# Designing a minibinder for a bS18 acetyltransferase

A binder for this site has to cover aromatic and aliphatic side chains that lie among carboxylates and amides, spread over loops, strands and helices. The problem is to bury the greasy surface without leaving the polar groups short of partners. The target is [ribosomal protein bS18]-alanine N-acetyltransferase from Eubacteriales.

Target sequence, possibly a single domain: MRADVSYISEIYQLEQDCFKTPWPLEVLYEDICVNHNIYFVIKENGRVVGYAGMWMILDEAHINNICIRREFRKKGYAHRLMERLIEEAYALGADSMTLEVRVSNFRAINLYKDFDFEIEGVRKGYYADNKEDAFIMWKQGIKREMEMLKMEYK

The binder has 93 residues and meets the target with helices 1 and 3.

Starting sequence: MSLPERILASAREQKELMQQVIDILRRAPSDDRAGQREAERKILRIIELQREMGELIARLEENPAGYQRYFNMLEFHRERVIERFEKRFLANQ

A model of the two together, with the target as the first chain:
Amino acid sequence: MRADVSYISEIYQLEQDCFKTPWPLEVLYEDICVNHNIYFVIKENGRVVGYAGMWMILDEAHINNICIRREFRKKGYAHRLMERLIEEAYALGADSMTLEVRVSNFRAINLYKDFDFEIEGVRKGYYADNKEDAFIMWKQGIKREMEMLKMEYK
Amino acid sequence: MSLPERILASAREQKELMQQVIDILRRAPSDDRAGQREAERKILRIIELQREMGELIARLEENPAGYQRYFNMLEFHRERVIERFEKRFLANQ
């Protein structure tokens, strides 16, 4: 479901759980609440267990964050958030999606590969805490994929 | 204004300018020289703001790495905006 200011405290706790270099609260508030970013939360029994956000530029969607609370991982929640982001990106006119990810984050990289993201570039020393590189990953052909699904399920 | 407040004000202006460039790109054909010049001025301002923001982050005593991660995302967004500007107005030049 779409996120709004009512979820900020829970999203901030998730941010701190997911990232070695979490955004400050004021940054998170600004990115969710003040501009054209698109954020979703996913819940289990009324509790927010994950969130994801993206930014649109023309026919591109840029995933800003995706995160699942540590104790709820490996239950398919990250896949469900990815599906929701892709569906929304398609509805808004995107044909491609991109993201950055730590080169050591094999679990996230494998998740993205399940959605046909491929590594297209490297940003050296991208992460300030340990100077770790980032992979830049791209998913192409979203319109073709979604149109084929619609033909199969009309 | 505090350093965090200055950083956030800079980021907000950058995002607004990026959206304004995107709006120009939605409406402008490749030969719209007025639209091209308007978008270029906004991109130059974004670049200036990002340089300033980097300097402000370097002066932070608390959580510079978190602000740096946010800054890196804004740099990536600017790069995508610039590439789409170049594709629209500077292809074949």
């Amino acid at each position: 479901m779409r996120a709004d200011v009512s979820y900020i405290s829970e999203i901030y706790q998730l941010e701190q759980d997911c990232f070695k270099t979490p955004w400050p609260l004021e940054v998170l508030y600004e990115d969710i609440c003040v501009n054209h970013n698109i954020y979703f939360v996913i819940k289990e029994n009324g509790r927010v267990v994950g969130y994801a956000g993206m930014w649109m530029i023309l026919d591109e969607a840029h995933i800003n964050n995706i995160c699942i609370r540590r104790e709820f991982r490996k239950k398919g929640y990250a896949h469900r958030l990815m599906e929701r982001l892709i569906e929304e990106a398609y509805a808004l006119g995107a044909d491609s999606m991109t993201l950055e990810v730590r080169v050591s984050n094999f679990r996230a990289i494998n998740l993205y590969k399940d959605f046909d993201f491929e590594i297209e570039g490297v940003r050296k020393g991208y992460y300030a805490d340990n100077k770790e590189d980032a992979f830049i990953m791209w998913k192409q052909g979203i319109k073709r994929e979604m149109e084929m699904l619609k033909m199969e399920y009309k | 204004m505090s350093l965090p407040e200055r950083i956030l004000a800079s980021a907000r202006e950058q995002k607004e300018l990026m959206q304004q460039v995107i709006d120009i790109l939605r409406r402008a054909p490749s030969d719209d020289r007025a639209g091209q010049r308007e978008a270029e001025r906004k991109i130059l301002r974004i670049i200036e703001l990002q340089r300033e923001m980097g300097e402000l982050i370097a002066r932070l005593e608390e959580n510079p790495a978190g602000y740096q991660r946010y800054f890196n995302m804004l740099e990536f967004h600017r790069e995508r905006v610039i590439e789409r500007f170049e594709k629209r107005f500077l292809a074949n030049q």

All structures and binding outcomes here are predictions from a modeled interface, not measurements. Each design mutates the current lead, the best binder so far. Mutated positions always belong to the binder, and the residues they contact belong to the target.

## 1. Positions 19, 65 and 76

This design changes Q to T at position 19 in helix 1, and A to D at 65 and F to P at 76 in helix 3. Q19 rests on target H36, A65 on T21, and F76 on T98, E100 and I136.

In summary, the prediction is a large setback. The variant cannot be placed reliably on the target, so its contacts are unknown. Proline is the likeliest cause, since it removes an aromatic ring and tends to break helices.

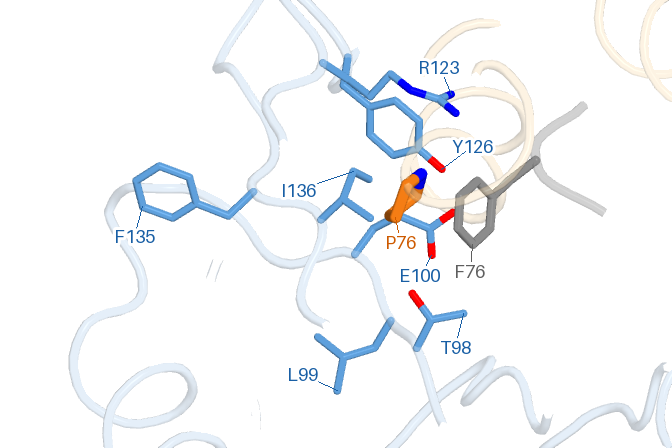
F to P at position 76, overlaid on the earlier pose, with the old side chain gray, the new one orange, and target residues including T98, E100 and I136 blue. Dashes in these pictures mark polar contacts in a single prediction; the text goes by what most predictions agree on, which may be fewer bonds.

## 2. Positions 77 and 88

In helix 3, H becomes Q at position 77 and R becomes H at 88. H77 touches target W55 and H62 and hydrogen-bonds to N64, while R88 has no lasting partner.

Against the current lead, this design is predicted to bind better, and both mutations carry forward. Q77 keeps W55 and the N64 bond but leaves H62, and H88 stays free. Binder K15 loses its salt bridge to target D31. These contacts do not explain the gain.

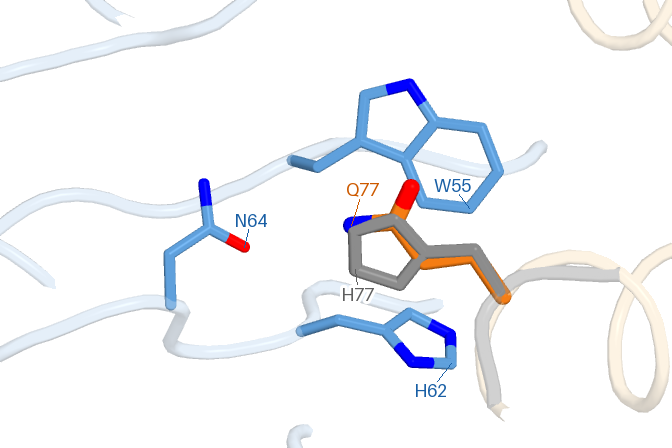
H to Q at position 77, with target W55, H62 and N64.

## 3. Positions 22 and 80

The mutations are I to E at position 22 in helix 1 and R to K at 80 in helix 3. I22 lies against target W55, I57 and L58. R80 forms a salt bridge with E60 and touches H62 and W138.

Of the two, the current lead is by far the better predicted binder. E22 loses W55, and K80 retains only W138. Placing a carboxylate on a hydrophobic patch and giving up the E60 pairing may both be costly.

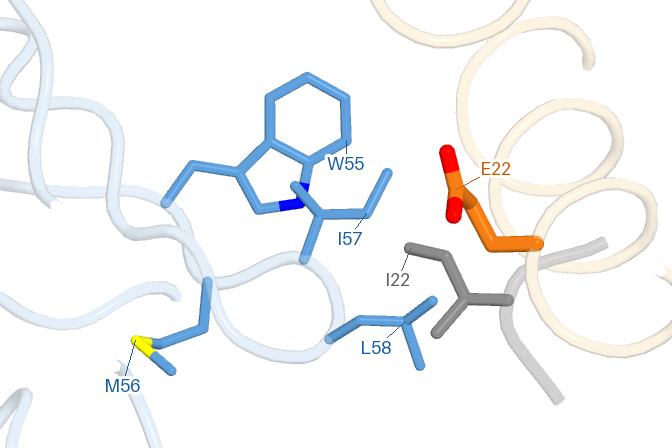
I to E at position 22, with target W55, I57 and L58.

## 4. Positions 22, 69 and 80

This design changes I to H at position 22, R to E at 69 and R to I at 80. I22 covers the target's W55 patch and R80 pairs with E60. R69, in helix 3, pairs with E15, lies against F19 and W23, and hydrogen-bonds to N65 and the T21 backbone.

Together, the mutations greatly weaken predicted affinity. H22 shifts to L58 and D59, E69 contacts T21 and Y127, and I80 keeps only W138. Removing the positive partners of target E15 and E60 probably contributes.

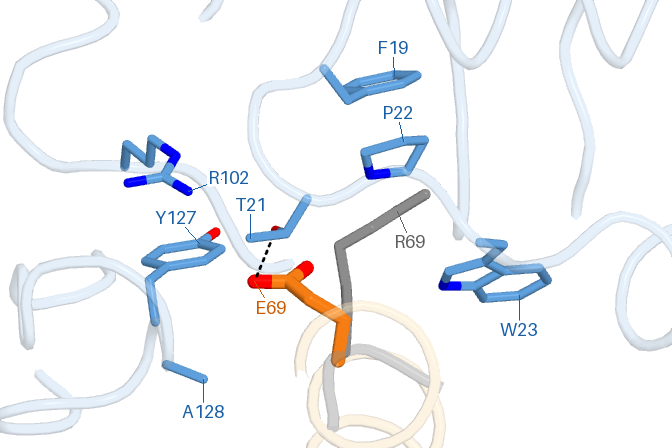
R to E at position 69, with target F19, T21, W23 and Y127.

## 5. Positions 65, 77 and 79

Along helix 3, A becomes D at position 65, Q becomes I at 77 and E becomes L at 79. A65 touches target T21, Q77 touches W55 and bonds to N64, and E79 pairs with R123.

These mutations seem to leave computed affinity lower. D65 adds A128 and I77 lies against W55, I57 and H62, but the N64 bond is gone and L79 finds no stable partner. The extra packing apparently fails to repay the lost polar interactions.

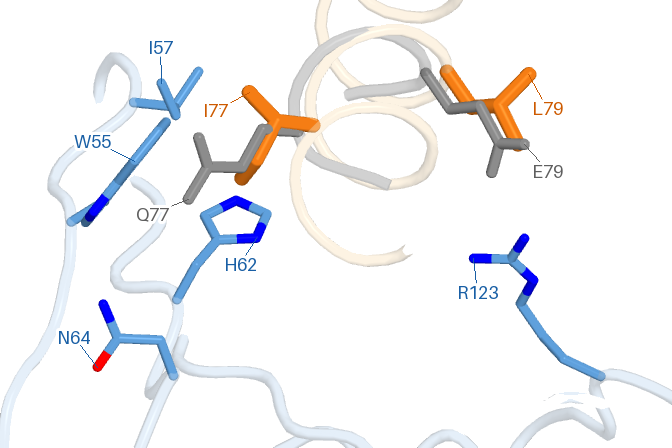
Q to I at position 77 and E to L at 79, with target W55, H62, N64 and R123.

## 6. Positions 65 and 70

The mutations are A to L at position 65 and Y to W at 70, both in helix 3. A65 touches target T21, while Y70 sits on W23 and V27 and hydrogen-bonds to N35.

The prediction amounts to a neutral change, and the current lead stays. L65 extends to A128 and D129. W70 keeps W23 and V27, adds E30, and bonds to D31 in place of N35. The wider contact brings no evident benefit.

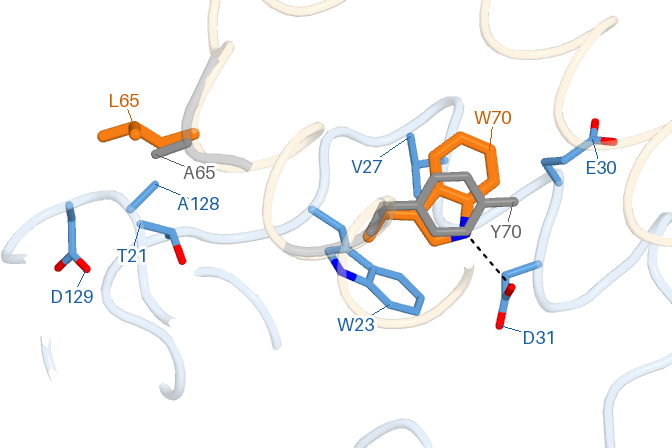
Y to W at position 70 and A to L at 65, with target T21, W23, D31 and A128.

## 7. Positions 55 and 65

Here E becomes R at position 55 in helix 2, and A becomes D at 65. Binder E55 has no regular contact with the target, and A65 touches T21.

Predicted binding is equivalent to the current lead's, so neither mutation is kept. R55 remains unengaged, while D65 adds A128 and D129. Position 65 appears to tolerate a charge, even beside a target aspartate.

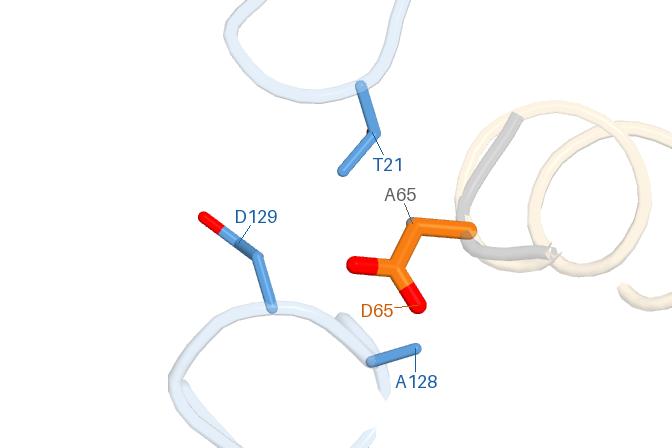
A to D at position 65, with target T21, A128 and D129.

## 8. Positions 65, 70 and 86

This design combines A to L at position 65, Y to W at 70 and E to R at 86. A65 touches target T21, and Y70 contacts W23, V27 and N35. E86, further along helix 3, has no lasting partner.

Of the two, the variant is the better predicted binder, and it becomes the current lead with all three mutations. L65 and W70 repeat their contacts from design 6, and the backbone of binder M73 gains a hydrogen bond to target Y126. Only R86 distinguishes this design from design 6, yet it has no persistent contact. Long-range attraction to the acidic site or an effect on the helix is possible, but the contacts do not settle it.

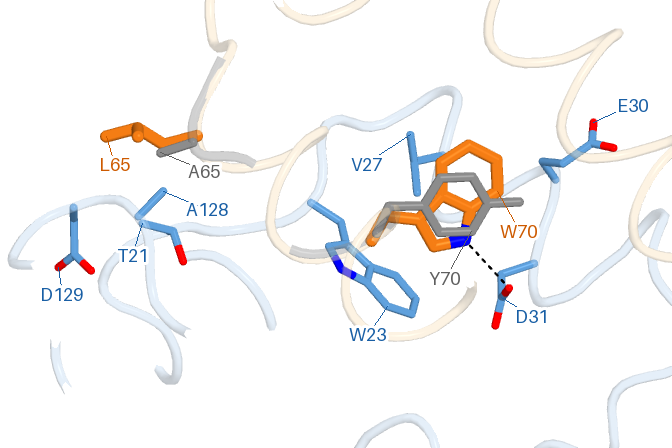
Y to W at position 70 and A to L at 65, with target T21, V27, E30, D31 and D129.

## 9. Positions 22 and 69

The mutations are I to F at position 22 and R to Y at 69. I22 covers target W55, I57 and L58, while R69 engages E15, F19, T21, W23 and N65.

The pair sharply weakens modeled affinity. F22 keeps the same partners, but Y69 touches only Y127, and binder W70 loses target E30 and D31. Loss of the arginine's network is the more likely cause.

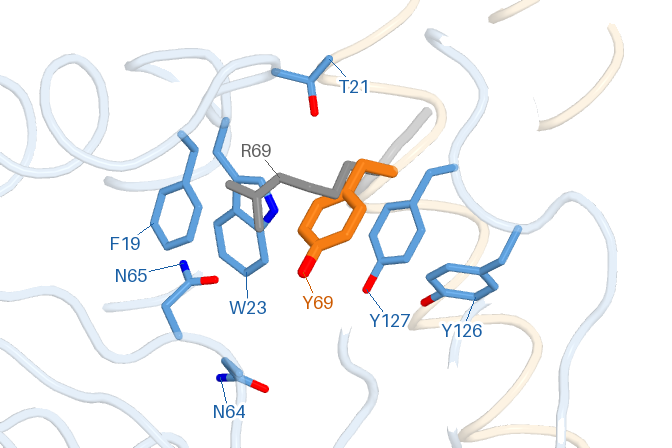
R to Y at position 69, with target F19, W23, N65 and Y127.

## 10. Positions 22 and 65

Here I becomes L at position 22 and L becomes D at 65. I22 lies on target W55, I57 and L58, and L65 on T21, A128 and D129.

Predicted affinity seems to stay where it was, and the current lead is unchanged. Both new residues keep those partners. Leucine presumably supplies much the same aliphatic surface as isoleucine.

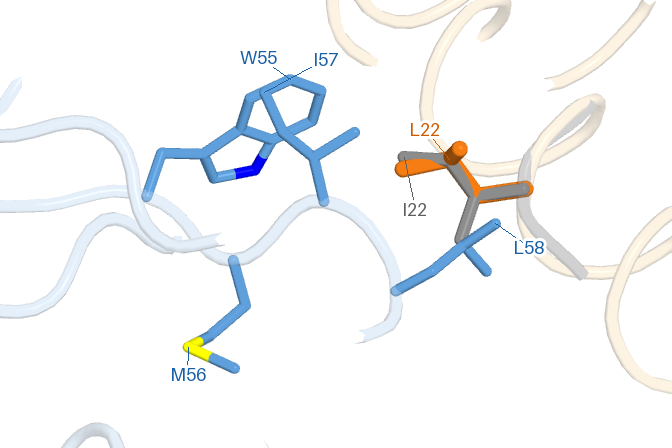
I to L at position 22, with target W55, I57 and L58.

## 11. Positions 66 and 80

This design changes G to Y at position 66 in helix 3 and R to K at 80. G66 only grazes the target loop from T21 to P24, while R80 contacts E60, H62 and W138.

The overall prediction is a setback. Y66 settles against T21, P22 and P24, and K80 keeps the arginine's partners, salt bridge included. Binder K15 and M18, however, lose target W55. The added bulk may shift the binder, or lysine may fit less well.

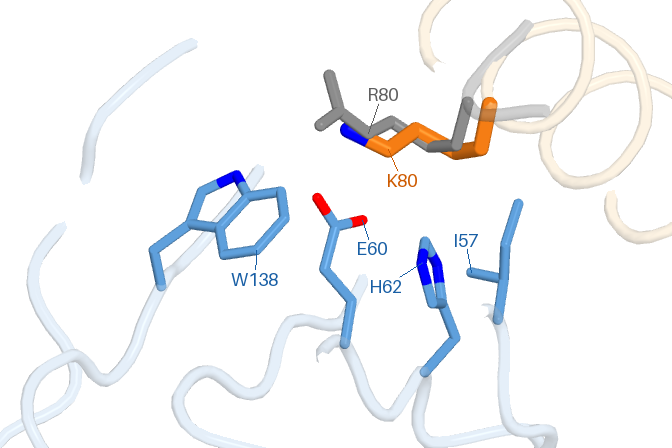
R to K at position 80, with target E60, H62 and W138.

## 12. Positions 25 and 65

The mutations are L to A at position 25 in helix 1 and L to H at 65. L25 rests on target L58, and L65 on T21, A128 and D129.

Compared with the current lead, computed binding is about equal, and neither mutation is adopted. A25 scarcely reaches L58, while H65 retains the leucine's partners. Binder R26 now touches target L58, which may offset the smaller side chain.

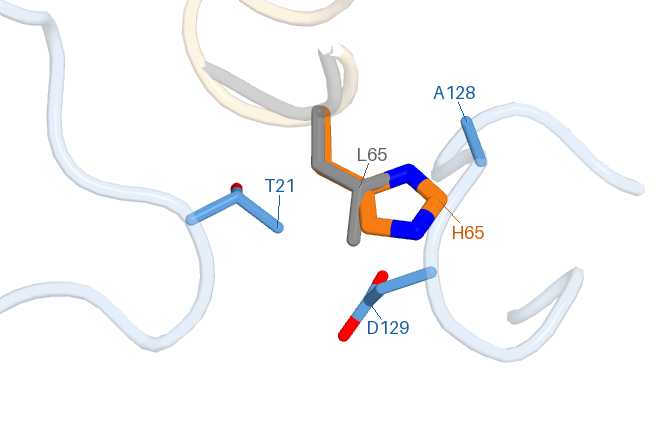
L to H at position 65, with target T21, A128 and D129.

## 13. Positions 69 and 72

In helix 3, R becomes K at position 69 and N becomes D at 72. R69 holds its network around target E15. N72 lies against Y126 and hydrogen-bonds with it, including to its backbone.

Between the two, the current lead is expected to bind better. K69 keeps the E15 salt bridge and W23 but loses F19, T21 and N65. D72 touches Y126 without bonding. Positive charge alone may be insufficient at 69, although losing the amide donor at 72 could also account for the result.

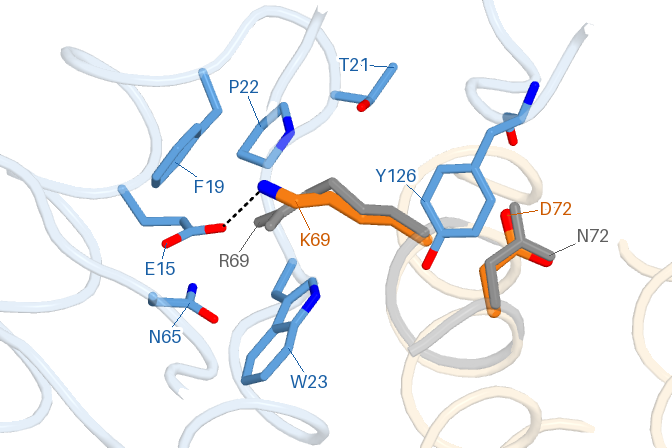
R to K at position 69 and N to D at 72, with target E15, W23, N65 and Y126.

## 14. Positions 69 and 72

This design changes R to Q at position 69 and N to H at 72. As before, R69 engages target E15, F19, T21, W23 and N65, and N72 bonds with Y126.

These mutations weaken predicted affinity. Q69 bonds to T21 and the backbones of Y126 and A128 and touches Y127, while H72 keeps a bond to the Y126 backbone. The new hydrogen bonds probably cannot replace the arginine's salt bridge and its packing against F19 and W23.

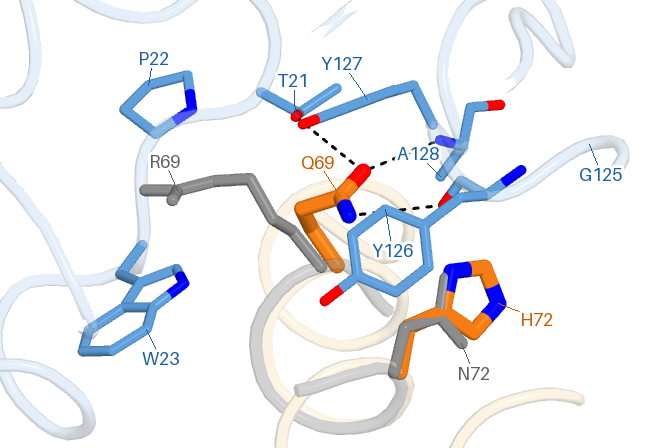
R to Q at position 69 and N to H at 72, with target T21, Y126, Y127 and A128.

## 15. Positions 67, 68 and 72

The mutations, all in helix 3, are Y to K at position 67, Q to F at 68 and N to A at 72. Y67 covers target P24, E26 and V27 and bonds to E26. Q68 touches A128, and N72 bonds with Y126.

Modeled affinity appears to end up far lower. K67 merely brushes T21 and A128, F68 moves to P24, and A72 keeps its packing and backbone bond to Y126 but has no side-chain bond. The exchange of partners suggests a shifted pose, as does binder L8 losing target V27 and E30.

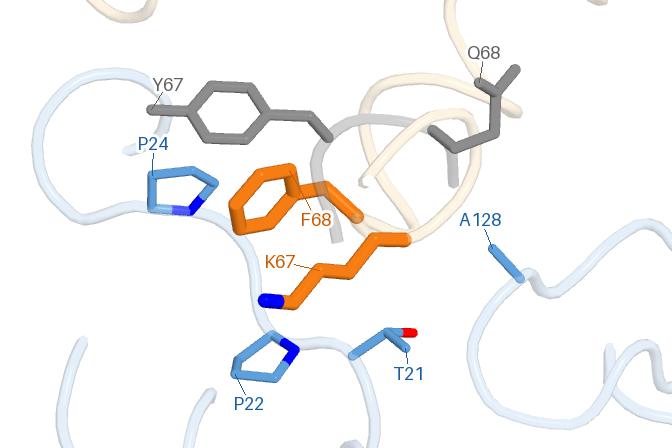
Y to K at position 67 and Q to F at 68, with the old binder overlaid on the new pose near target T21, P24 and A128.

## 16. Positions 12 and 15

In helix 1, R becomes Y at position 12 and K becomes F at 15. R12 pairs with target E30 and touches V34. K15 lies along N35 and W55 and bonds to N37.

In short, this is a predicted setback. Y12 keeps only V34, and F15 keeps N35 and W55 without the N37 bond. Binder Q77 also loses its bond to target N64. The rings preserve some packing, so the missing polar interactions are a plausible cause.

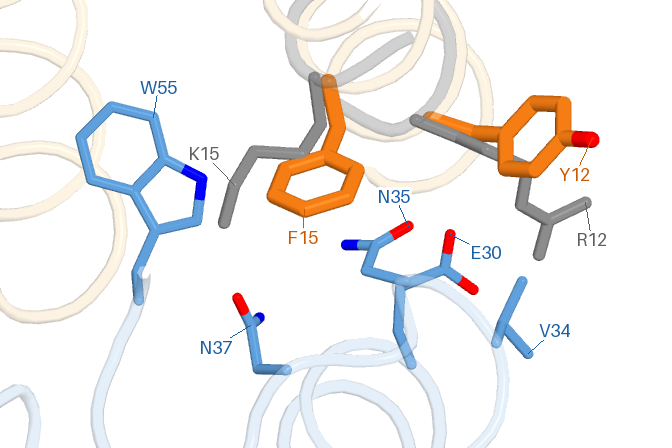
K to F at position 15 and R to Y at 12, with target E30, V34, N37 and W55.

## 17. Positions 8 and 80

This design changes L to F at position 8 in helix 1 and R to K at 80. L8 touches target E26, V27 and E30, while R80 contacts E60, H62 and W138.

Relative to the current lead, predicted binding is worse. F8 keeps the same partners, but K80 lies against I57 and W138 without the E60 salt bridge. Lysine may hold this site less reliably than arginine's broad guanidinium group, though it is never tested alone.

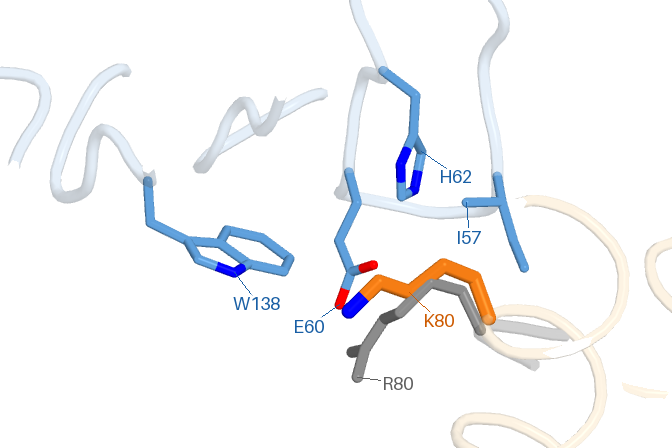
R to K at position 80, with target I57, E60, H62 and W138.

## 18. Positions 79, 80 and 84

In helix 3, E becomes R at position 79, R becomes Y at 80 and R becomes M at 84. E79 forms a salt bridge with target R123, R80 with E60, and R84 with D59 and E60.

Of the two, the current lead is predicted to bind much better. R79 puts a positive charge beside R123. Y80 touches H62, T98 and W138, and M84 touches I57, L58 and E60, but neither can form a salt bridge. Repulsion and unpaired target acids probably both contribute.

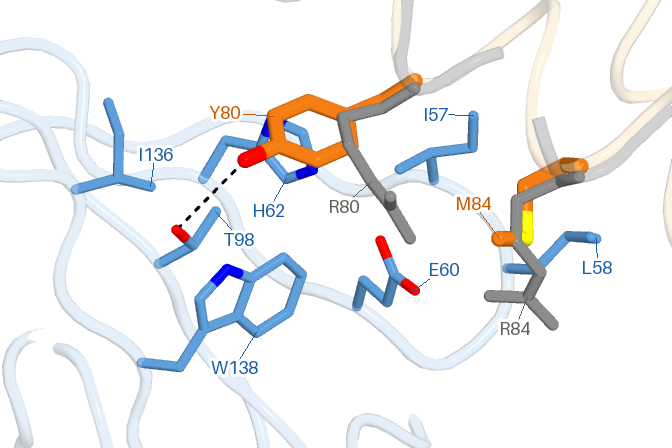
R to Y at position 80 and R to M at 84, with target L58, E60, H62 and W138.

## The best design and what the target favors

Design 8 is the best overall and is predicted to bind better than the start, with a confidently modeled interface. It carries A to L at position 65, Y to W at 70, H to Q at 77, E to R at 86 and R to H at 88.

Final sequence: MSLPERILASAREQKELMQQVIDILRRAPSDDRAGQREAERKILRIIELQREMGELIARLEENPLGYQRWFNMLEFQRERVIERFRKHFLANQ

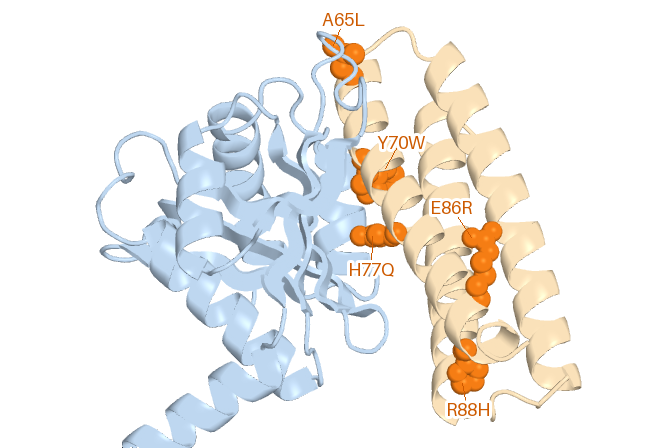
The final complex, with the target pale blue, the binder pale orange, and side chains that differ from the start as orange spheres.

Because mutations come in groups, preferences at single positions are mostly inferences. The predictions favor a helix 3 that matches the target's charges: arginine at 69 for target E15 and the nearby aromatic rings, arginines at 80 and 84 for the acidic D59 and E60 patch, and glutamate at 79 for R123. They also favor amides at 72 and 77, bonding to target Y126 and N64, and retaining aromatic residues at 67, 70 and 76. Arginine at 86 helps alongside binder L65 and W70, despite lacking a steady contact.

On helix 1, the predictions favor arginine at 12, lysine at 15, and isoleucine or leucine at 22 against target W55, I57 and L58. Binder position 25 tolerates alanine, and position 65 in helix 3 accepts alanine, leucine, aspartate or histidine. The changes to avoid are proline within helix 3, an acid on the target's W55 patch, a positive charge beside target R123, and trading salt bridges or hydrogen bonds for packing alone. Even lysine is a doubtful substitute for the arginines at 69 and 80, since every design that replaces either one has weaker predicted binding.